The target is a DUF1120 domain-containing protein from Enterobacteriaceae.

Target sequence: HHNSALNPTGKSNKLVQLGRKNSTLNITCTAPTLIAVTSKDNRQSTIVALNDTSYIEKAYDTLVDMKGTKNAFGLGSAPNGQKIGAASFGIDRSNGGIHAADDTGEIPVDLIQTDHWSAATPTWKASSNGAFCSLTSCSAIERGYSVAKTGELTPVAITAVTFPLLIDAAVNDNTILGSDETIKLDGNVTISVQYL

Starting nanobody, numbered sequentially along the chain: EVQLVESGGGLVQAGGSLRLSCAASGRTSSTTSMGWFRQAPGKERTFVARILLSGGRTYYADSVKGRFTISRDNAKNTVYLQMNSLKPEDTAIYYCAAYEFNSAYGFEPYWGQGTQVTVSS

A model of the two together, with the target as the first chain:
Amino acid sequence: HHNSALNPTGKSNKLVQLGRKNSTLNITCTAPTLIAVTSKDNRQSTIVALNDTSYIEKAYDTLVDMKGTKNAFGLGSAPNGQKIGAASFGIDRSNGGIHAADDTGEIPVDLIQTDHWSAATPTWKASSNGAFCSLTSCSAIERGYSVAKTGELTPVAITAVTFPLLIDAAVNDNTILGSDETIKLDGNVTISVQYL
Amino acid sequence: EVQLVESGGGLVQAGGSLRLSCAASGRTSSTTSMGWFRQAPGKERTFVARILLSGGRTYYADSVKGRFTISRDNAKNTVYLQMNSLKPEDTAIYYCAAYEFNSAYGFEPYWGQGTQVTVSS
């Protein structure tokens, strides 16, 4: 990938793009179980400001530039105390990546989300980009993720589910971070599996 | 353990067609779906298409919908990817995948060796 430095009609991106990392969250249950997944950013105070000139390029499965800090995750601080950067963290909503099973075998599912996790009756909707948002880092949003049978918006009980994860990171350049040496990223995210 | 052998890759001009095949052996009742992924030079492997072995439901990446069709021949234990209206951005190594459900590990992918598809402009 490349940043917007090659686009003469727009402002150059001050953050160095580290590219995409992929991972997988696998959940298995001994019996069909309703579950949800929540997240927490343990490095929230280290998120760099994101805006039109400092952003994460092509985040999530929608490949949008992430120019706001609301859903961003921190990457820690450099030895000189400067914030290292920011990351986007989300679930890849493509049907090829999310697998779910019940006691009859694999079932087709869609990713669904609530922004009202702590409500007595959470409202579930289709996810627009799979973005994680820690309940504490998104002060007005209590986000949880689950799966529903394809075409439905109610969690379905599963014995297994696989959530493919997308992580895109951008960092300050070494002139700001104050080191000719390798800077170690120090991101830390807790993902919790919740029973419904 | 399932074993997967891809074939059908090659060089084709933009707008052309290719049909990839993936022959499976050692498939068990735990094999739940099969599909195709692709990997362009310097990029991560990305989803292309998948078919559930129970019910035959298919899924496609947005970039290939309407152009690619996944199908299966249960008698031959073979999955096909018909690729039409090929574009240079479809150039990649195409990998067949089979997913097996394991109660301890969940869904576990098994991969073929890959077959090169090159689309010239």
């Amino acid at each position: 990938h490349h940043n917007s430095a090659l686009n003469p009609t727009g402002k150059s991106n001050k953050l160095v793009q580290l590219g995409r990392k992929n991972s997988t969250l696998n959940i298995t249950c001994t019996a069909p179980t309703l579950i949800a997944v929540t997240s927490k950013d343990n490095r929230q105070s280290t998120i760099v400001a994101l805006n039109d000139t400092s952003y994460i390029e092509k985040a999530y499965d929608t490949l949008v530039d992430m120019k706001g800090t609301k859903n961003a995750f921190g990457l820690g601080s450099a030895p000189n105390g400067q914030k290292i950067g920011a990351a986007s963290f989300g679930i890849d909503r493509s049907n090829g990546g999310i697998h779910a099973a019940d006691d009859t075998g694999e079932i087709p599912v869609d990713l669904i989300q609530t922004d009202h996790w702590s409500a007595a009756t959470p409202t579930w909707k289709a996810s627009s980009n799979g973005a994680f948002c820690s309940l504490t880092s998104c002060s007005a949003i209590e986000r949880g993720y689950s799966v529903a049978k394809t075409g439905e918006l109610t969690p379905v009980a599963i014995t297994a589910v696989t959530f493919p994860l997308l992580i895109d990171a951008a960092v300050n350049d070494n002139t700001i971070l104050g080191s000719d040496e390798t800077i170690k990223l120090d991101g830390n995210v807790t993902i919790s599996v919740q029973y419904l | 353990e399932v074993q997967l052998v891809e074939s059908g890759g090659g060089l084709v001009q933009a707008g052309g067609s290719l049909r990839l095949s993936c022959a499976a052996s050692g498939r068990t009742s735990s094999t739940t779906s099969m599909g195709w992924f692709r990997q362009a030079p310097g990029k991560e492997r990305t989803f292309v298409a998948r078919i559930l072995l129970s019910g035959g439901r298919t899924y496609y990446a947005d970039s290939v919908k309407g152009r690619f069709t996944i199908s299966r021949d249960n008698a031959k234990n073979t999955v096909y990817l018909q690729m039409n209206s090929l574009k240079p951005e479809d150039t990649a190594i195409y990998y067949c995948a089979a997913y097996e459900f394991n109660s301890a590990y969940g869904f576990e992918p098994y991969w073929g060796q890959g077959t090169q598809v090159t689309v010239s402009s």

All structures and binding effects here are computed rather than measured.

The first mutant is Y99W/G106A/F107Y, in the binder's CDR3. Tyr99 rests against target His99, Gly106 grazes target Thr28, and Phe107 lies across target His99, Ala100, Ala101, Glu106 and Ala160. Introduced into the binder, these substitutions give a predicted affinity that is severely compromised, with no reliable placement on the target. All three add bulk and may crowd a close fit, but their effects cannot be separated. The starting design remains the running best.

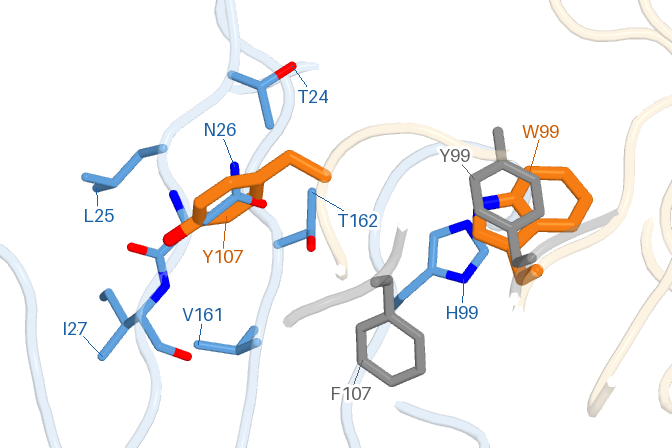
F107Y and Y99W overlaid on the earlier pose near target Asn26, His99 and Thr162, with old side chains gray, new ones orange and target residues blue. Throughout, dashed lines are the polar contacts of just the one model drawn; the discussion ignores those that don't recur across predictions.

S33Q/Y105N/F107A alters the binder's broadly contacting Phe107 along with CDR1 Ser33, which brushes target His99 and Glu106, and CDR3 Tyr105, which brushes target Thr28. The predicted outcome is a large loss of binding. No credible complex emerges. Removing the Phe107 ring plausibly leaves a gap, though the other substitutions may contribute.

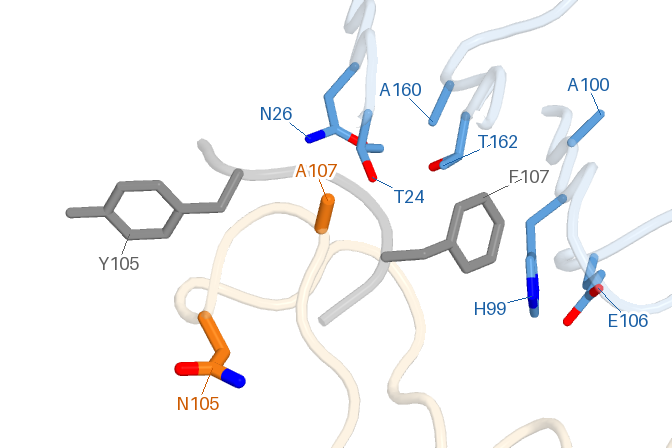
F107A and Y105N overlaid on the earlier pose, near target Asn26, His99, Glu106 and Ala160.

S33D/S103T/Y105L changes only lightly contacting binder residues: Ser33 beside target His99 and Glu106, and CDR3 Ser103 and Tyr105 beside target Thr28. Our model suggests that the combination greatly hinders recognition of the target, leaving the binding mode unresolved. Repulsion between the new Asp33 and target Glu106 is one possible cause.

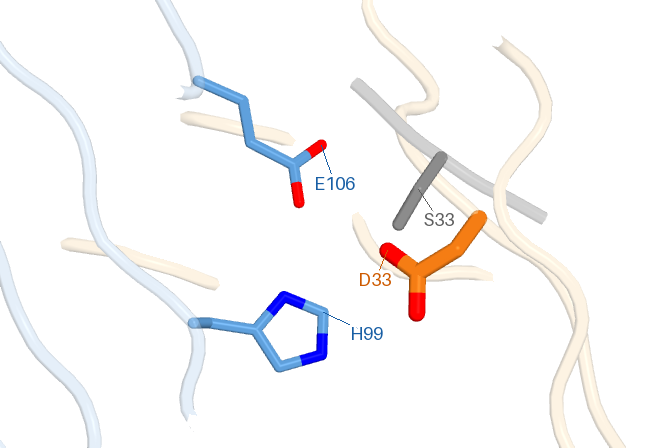
S33D beside target His99 and Glu106.

S103R replaces only the binder's Ser103, which just reaches target Thr28. Per the model, it probably boosts affinity for the target. Arg103 forms a salt bridge with target Asp103, hydrogen-bonds to the backbone of target Thr30 and leans on target Thr159. Its long, positive side chain appears to reach partners that serine cannot. This mutant becomes the running best.

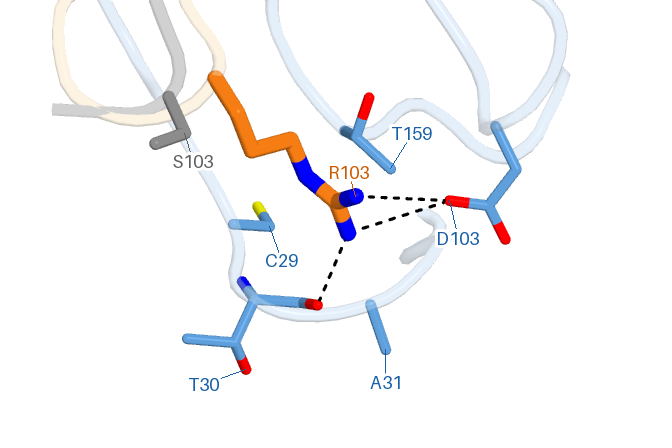
S103R with target Thr30, Asp103 and Thr159.

R57L/R103K/F107M changes that new arginine, the Phe107 ring, and CDR2 Arg57, which lies against target Pro108. With these on the binder, predicted binding is far down versus the running best, and the model finds no dependable pose. Lysine keeps the charge and methionine the hydrophobicity, so side-chain shape may matter, but the loss of Arg57 could also be responsible.

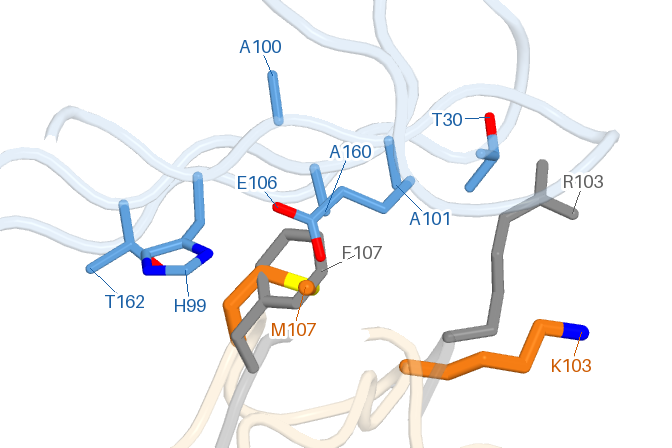
F107M and R103K with target Thr30, His99, Ala101 and Ala160.

Next comes Y59R in CDR2, where the running best's tyrosine skims target Pro108, Val109 and Thr150. In this mutant, predicted target binding is diminished. Yet Arg59 makes a salt bridge with target Asp110, a hydrogen bond to target Thr150 and a contact with target Asn95, while binder Glu44 comes to rest on target Arg20. These attractive-looking contacts do not explain the result, and the mutant is set aside.

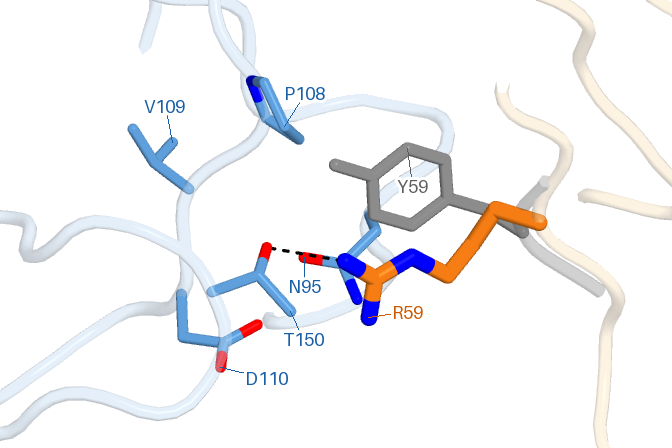
Y59R with target Asn95, Asp110 and Thr150.

F101L shrinks a CDR3 side chain that sits against target Ala101 and Ala160. Introduced into the binder, it gives a computed affinity that is improved. Leu101 keeps only the contact with target Ala101, and binder Arg103 loses its hydrogen bond to target Thr30. Leucine may fit this small hydrophobic patch more comfortably than a rigid ring, although the contacts alone do not account for the gain. The running best now carries F101L/S103R.

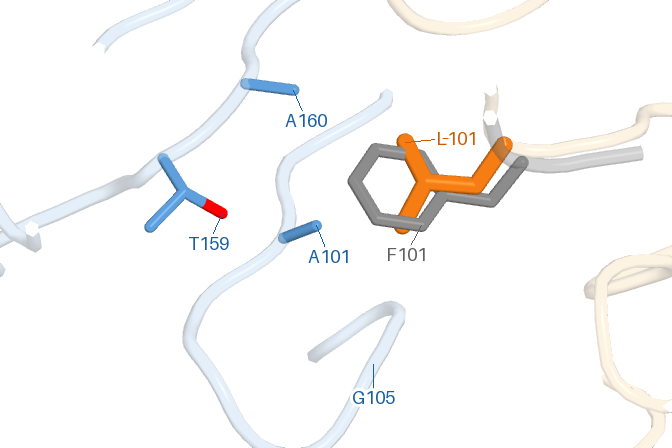
F101L with target Ala101, Gly105 and Ala160.

G106E puts an acidic side chain on the CDR3 glycine that lightly touches target Thr28 and Ala160. The modelled outcome is a large loss of binding, with no trustworthy pose. There may be no room for a side chain, or the loop may need glycine's flexibility. Either reading also fits the earlier mutant containing G106A.

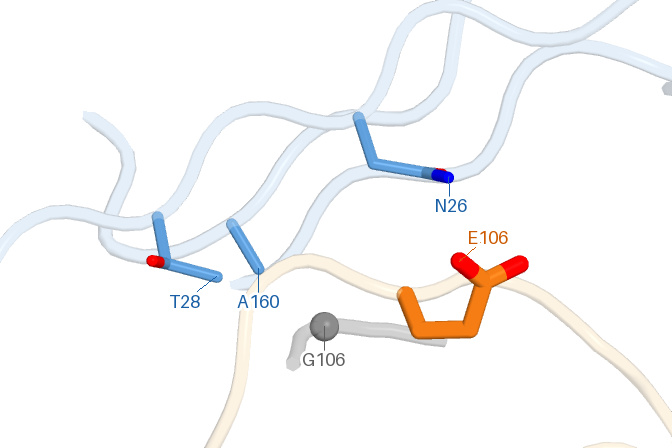
G106E overlaid on the earlier pose, near target Asn26, Thr28 and Ala160.

Y59G removes the side chain of binder Tyr59, which in the current running best rests on target Gly96. Our model suggests that this hinders recognition of the target. Gly59 makes no lasting contact, and binder Arg50 loses both its hydrogen bond to the target Gly96 backbone and its packing against target His99. Binder Arg57 gains contact with target Pro108, apparently too little to compensate. A large residue at position 59 may help support the neighboring interface.

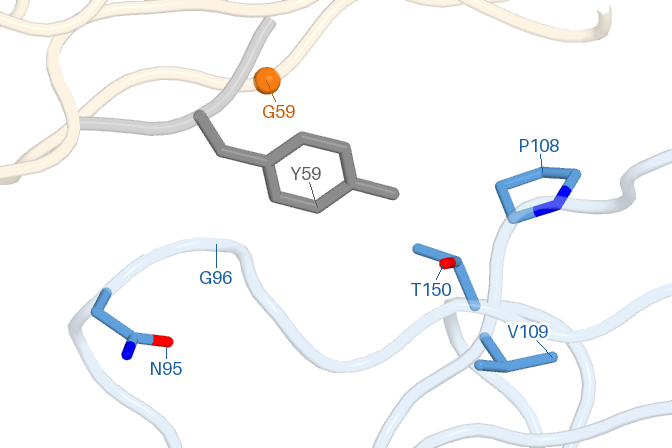
Y59G with target Asn95, Gly96 and Pro108.

S30G/T31I/Y59R again replaces the tyrosine resting on target Gly96, together with two CDR1 residues that have no stable target contact. Per the model, it probably lowers affinity sharply. No reliable complex is available to show why. Glycine at position 30 might loosen CDR1, but that substitution is not tested alone.

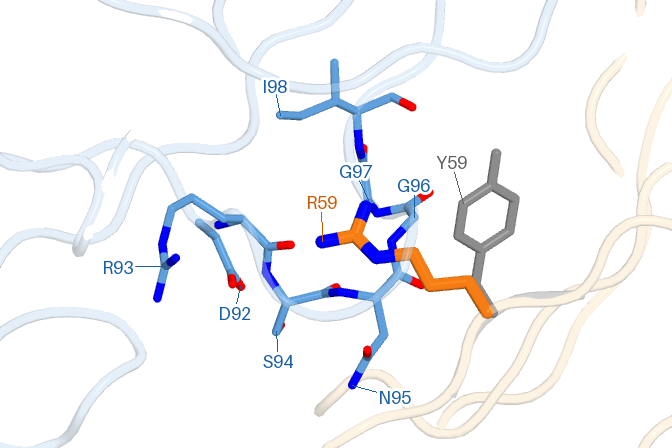
Y59R overlaid on the earlier pose, near target Ser94, Asn95 and Gly96.

R50W replaces a CDR2 arginine with several target partners: it hydrogen-bonds to the Gly96 and Ile98 backbones, both bonds to and lies against His99, and forms a salt bridge with Glu106. With R50W on the binder, expected binding is far down versus the running best, and no convincing pose remains. Tryptophan is bulky, uncharged and a more limited hydrogen-bond donor, so it probably cannot sustain this polar network.

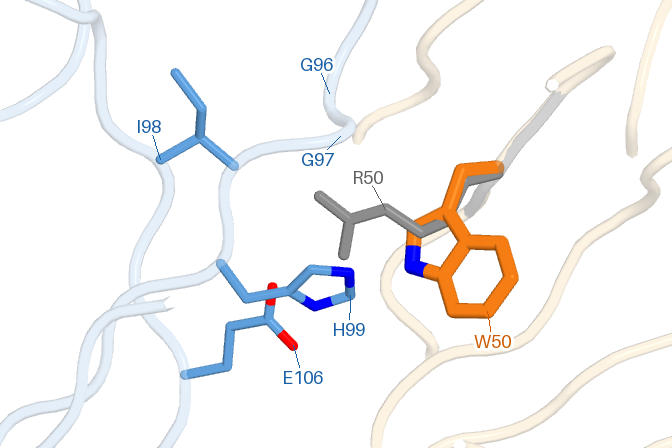
R50W overlaid on the earlier pose, near target Gly96, Ile98, His99 and Glu106.

T31I/Y59R/E108K changes binder Tyr59, still on target Gly96, plus Thr31 and CDR3 Glu108, neither of which consistently touches the target. In this mutant, predicted target binding is enhanced, and all three substitutions join the running best. Arg59 forms a salt bridge with target Asp110 and hydrogen-bonds to target Thr150 and the target Val109 backbone, while Ile31 and Lys108 make no stable contact. Binder Leu52 and Arg57 gain packing against target Ile107 and Pro108, respectively, and binder Arg50 loses its salt bridge.

Arg59 cannot simply take the credit, since it also reaches target Asp110 in the single mutant, where predicted binding falls. The contrast with S30G/T31I/Y59R suggests that keeping Ser30, adding Lys108, or both matter. The charge reversal might suit a target site bearing Asp103, Glu106 and Asp110 even without direct contact.

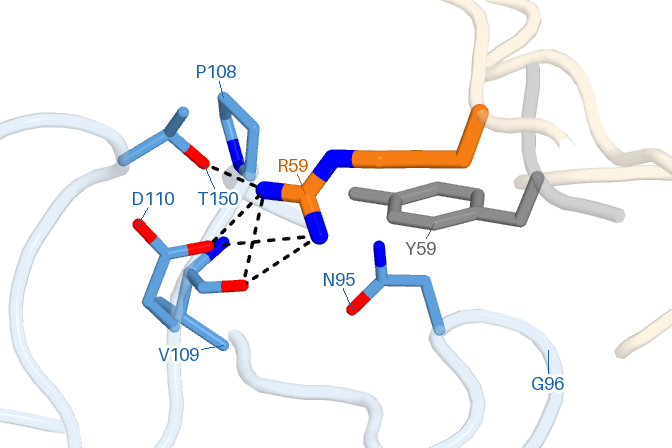
Y59R with target Gly96, Val109, Asp110 and Thr150.

S54D adds a negative charge at a CDR2 position with no persistent target contact. Introduced into the binder, it gives a predicted affinity that is essentially conserved. Asp54 does not engage the target either, which probably explains the tolerance. The running best keeps Ser54.

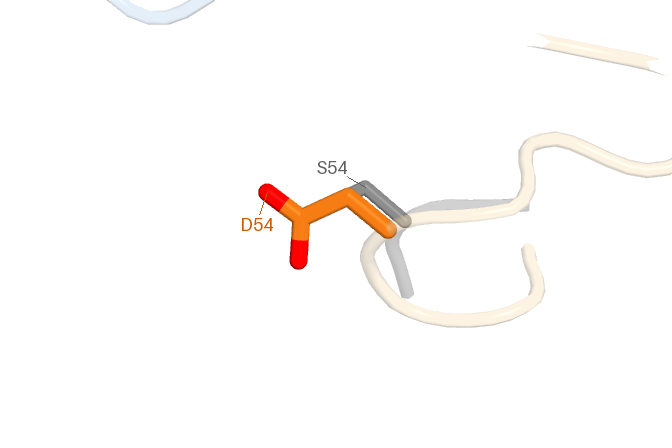
S54D, with no target residue close enough to be drawn.

L52D puts the same charge on CDR2 Leu52, which nestles against target Glu106, Ile107 and Pro108. The predicted outcome is a loss of binding. Asp52 gives up that packing and sits near the negative target Glu106, so lost hydrophobic contact and repulsion probably both contribute. Binder Arg50 regains its salt bridge and binder Phe107 picks up target Thr162, but these do not appear to offset the cost.

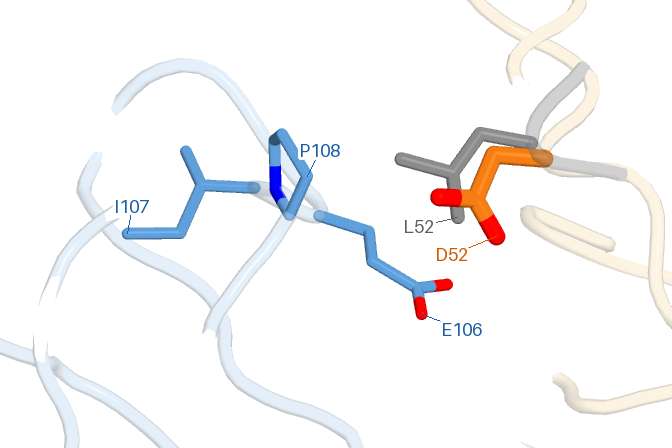
L52D with target Glu106, Ile107 and Pro108.

F107Q substitutes a polar amide for the binder ring that spans target His99, Ala100, Ala101, Glu106 and Ala160. Our model suggests that this strongly hinders recognition of the target, and it cannot place the binder with any certainty. This substitution isolates position 107. A broad nonpolar ring seems to be needed, consistent with the combined mutants carrying tyrosine, alanine or methionine there.

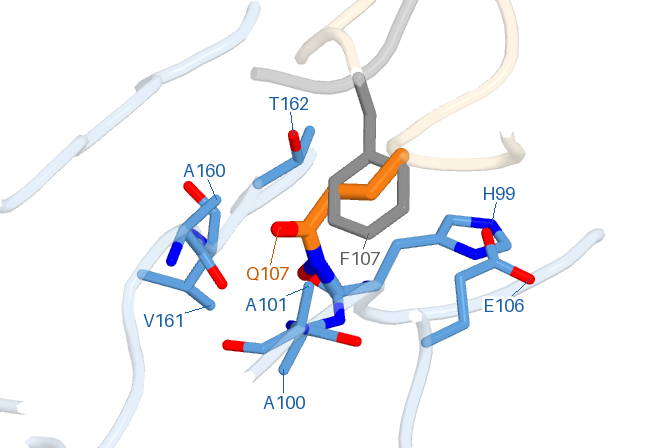
F107Q with target His99, Ala100, Ala101, Glu106 and Ala160.

The overall best design is T31I/Y59R/F101L/S103R/E108K. It is predicted to bind far better than the start, with a confidently modelled interface.

Final sequence: EVQLVESGGGLVQAGGSLRLSCAASGRTSSITSMGWFRQAPGKERTFVARILLSGGRTRYADSVKGRFTISRDNAKNTVYLQMNSLKPEDTAIYYCAAYELNRAYGFKPYWGQGTQVTVSS

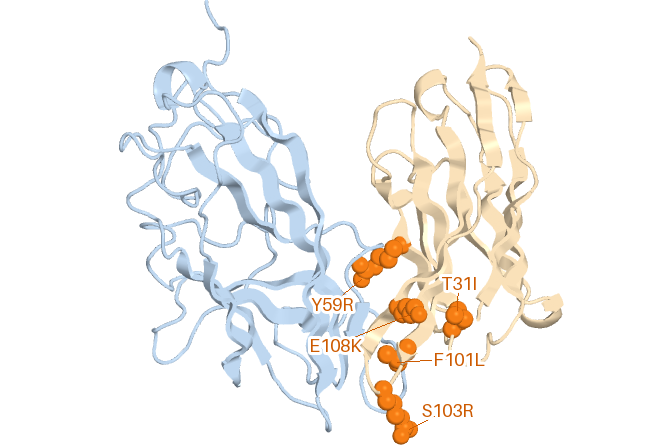
The whole final complex, with the target pale blue, the binder pale orange and side chains that differ from the start as orange spheres.

The predictions favor a binder built around Arg50 and Phe107, which both meet target His99. Position 50 needs hydrogen-bond donors for that histidine and the nearby backbone, and position 107 a nonpolar aromatic ring. Around them, the favored residues are a hydrophobic Leu52 against target Glu106 to Pro108, leucine over phenylalanine at binder position 101, and glycine at binder position 106. In the final model, binder Thr32 and Ser33 also hydrogen-bond to target Glu106, binder Tyr99 adjoins target His99, and framework Phe47 covers target Asn95 and Gly96.

Added positive charge is favored in some settings. Arg103 improves predicted binding on its own, although its salt bridge is not among the final contacts. Arg59 pairs with target Asp110, but is part of a predicted gain only alongside T31I/E108K. The predictions argue against acidic side chains near target Glu106, stripping position 59 to glycine, and replacing the binder's Arg50, Gly106 or Phe107.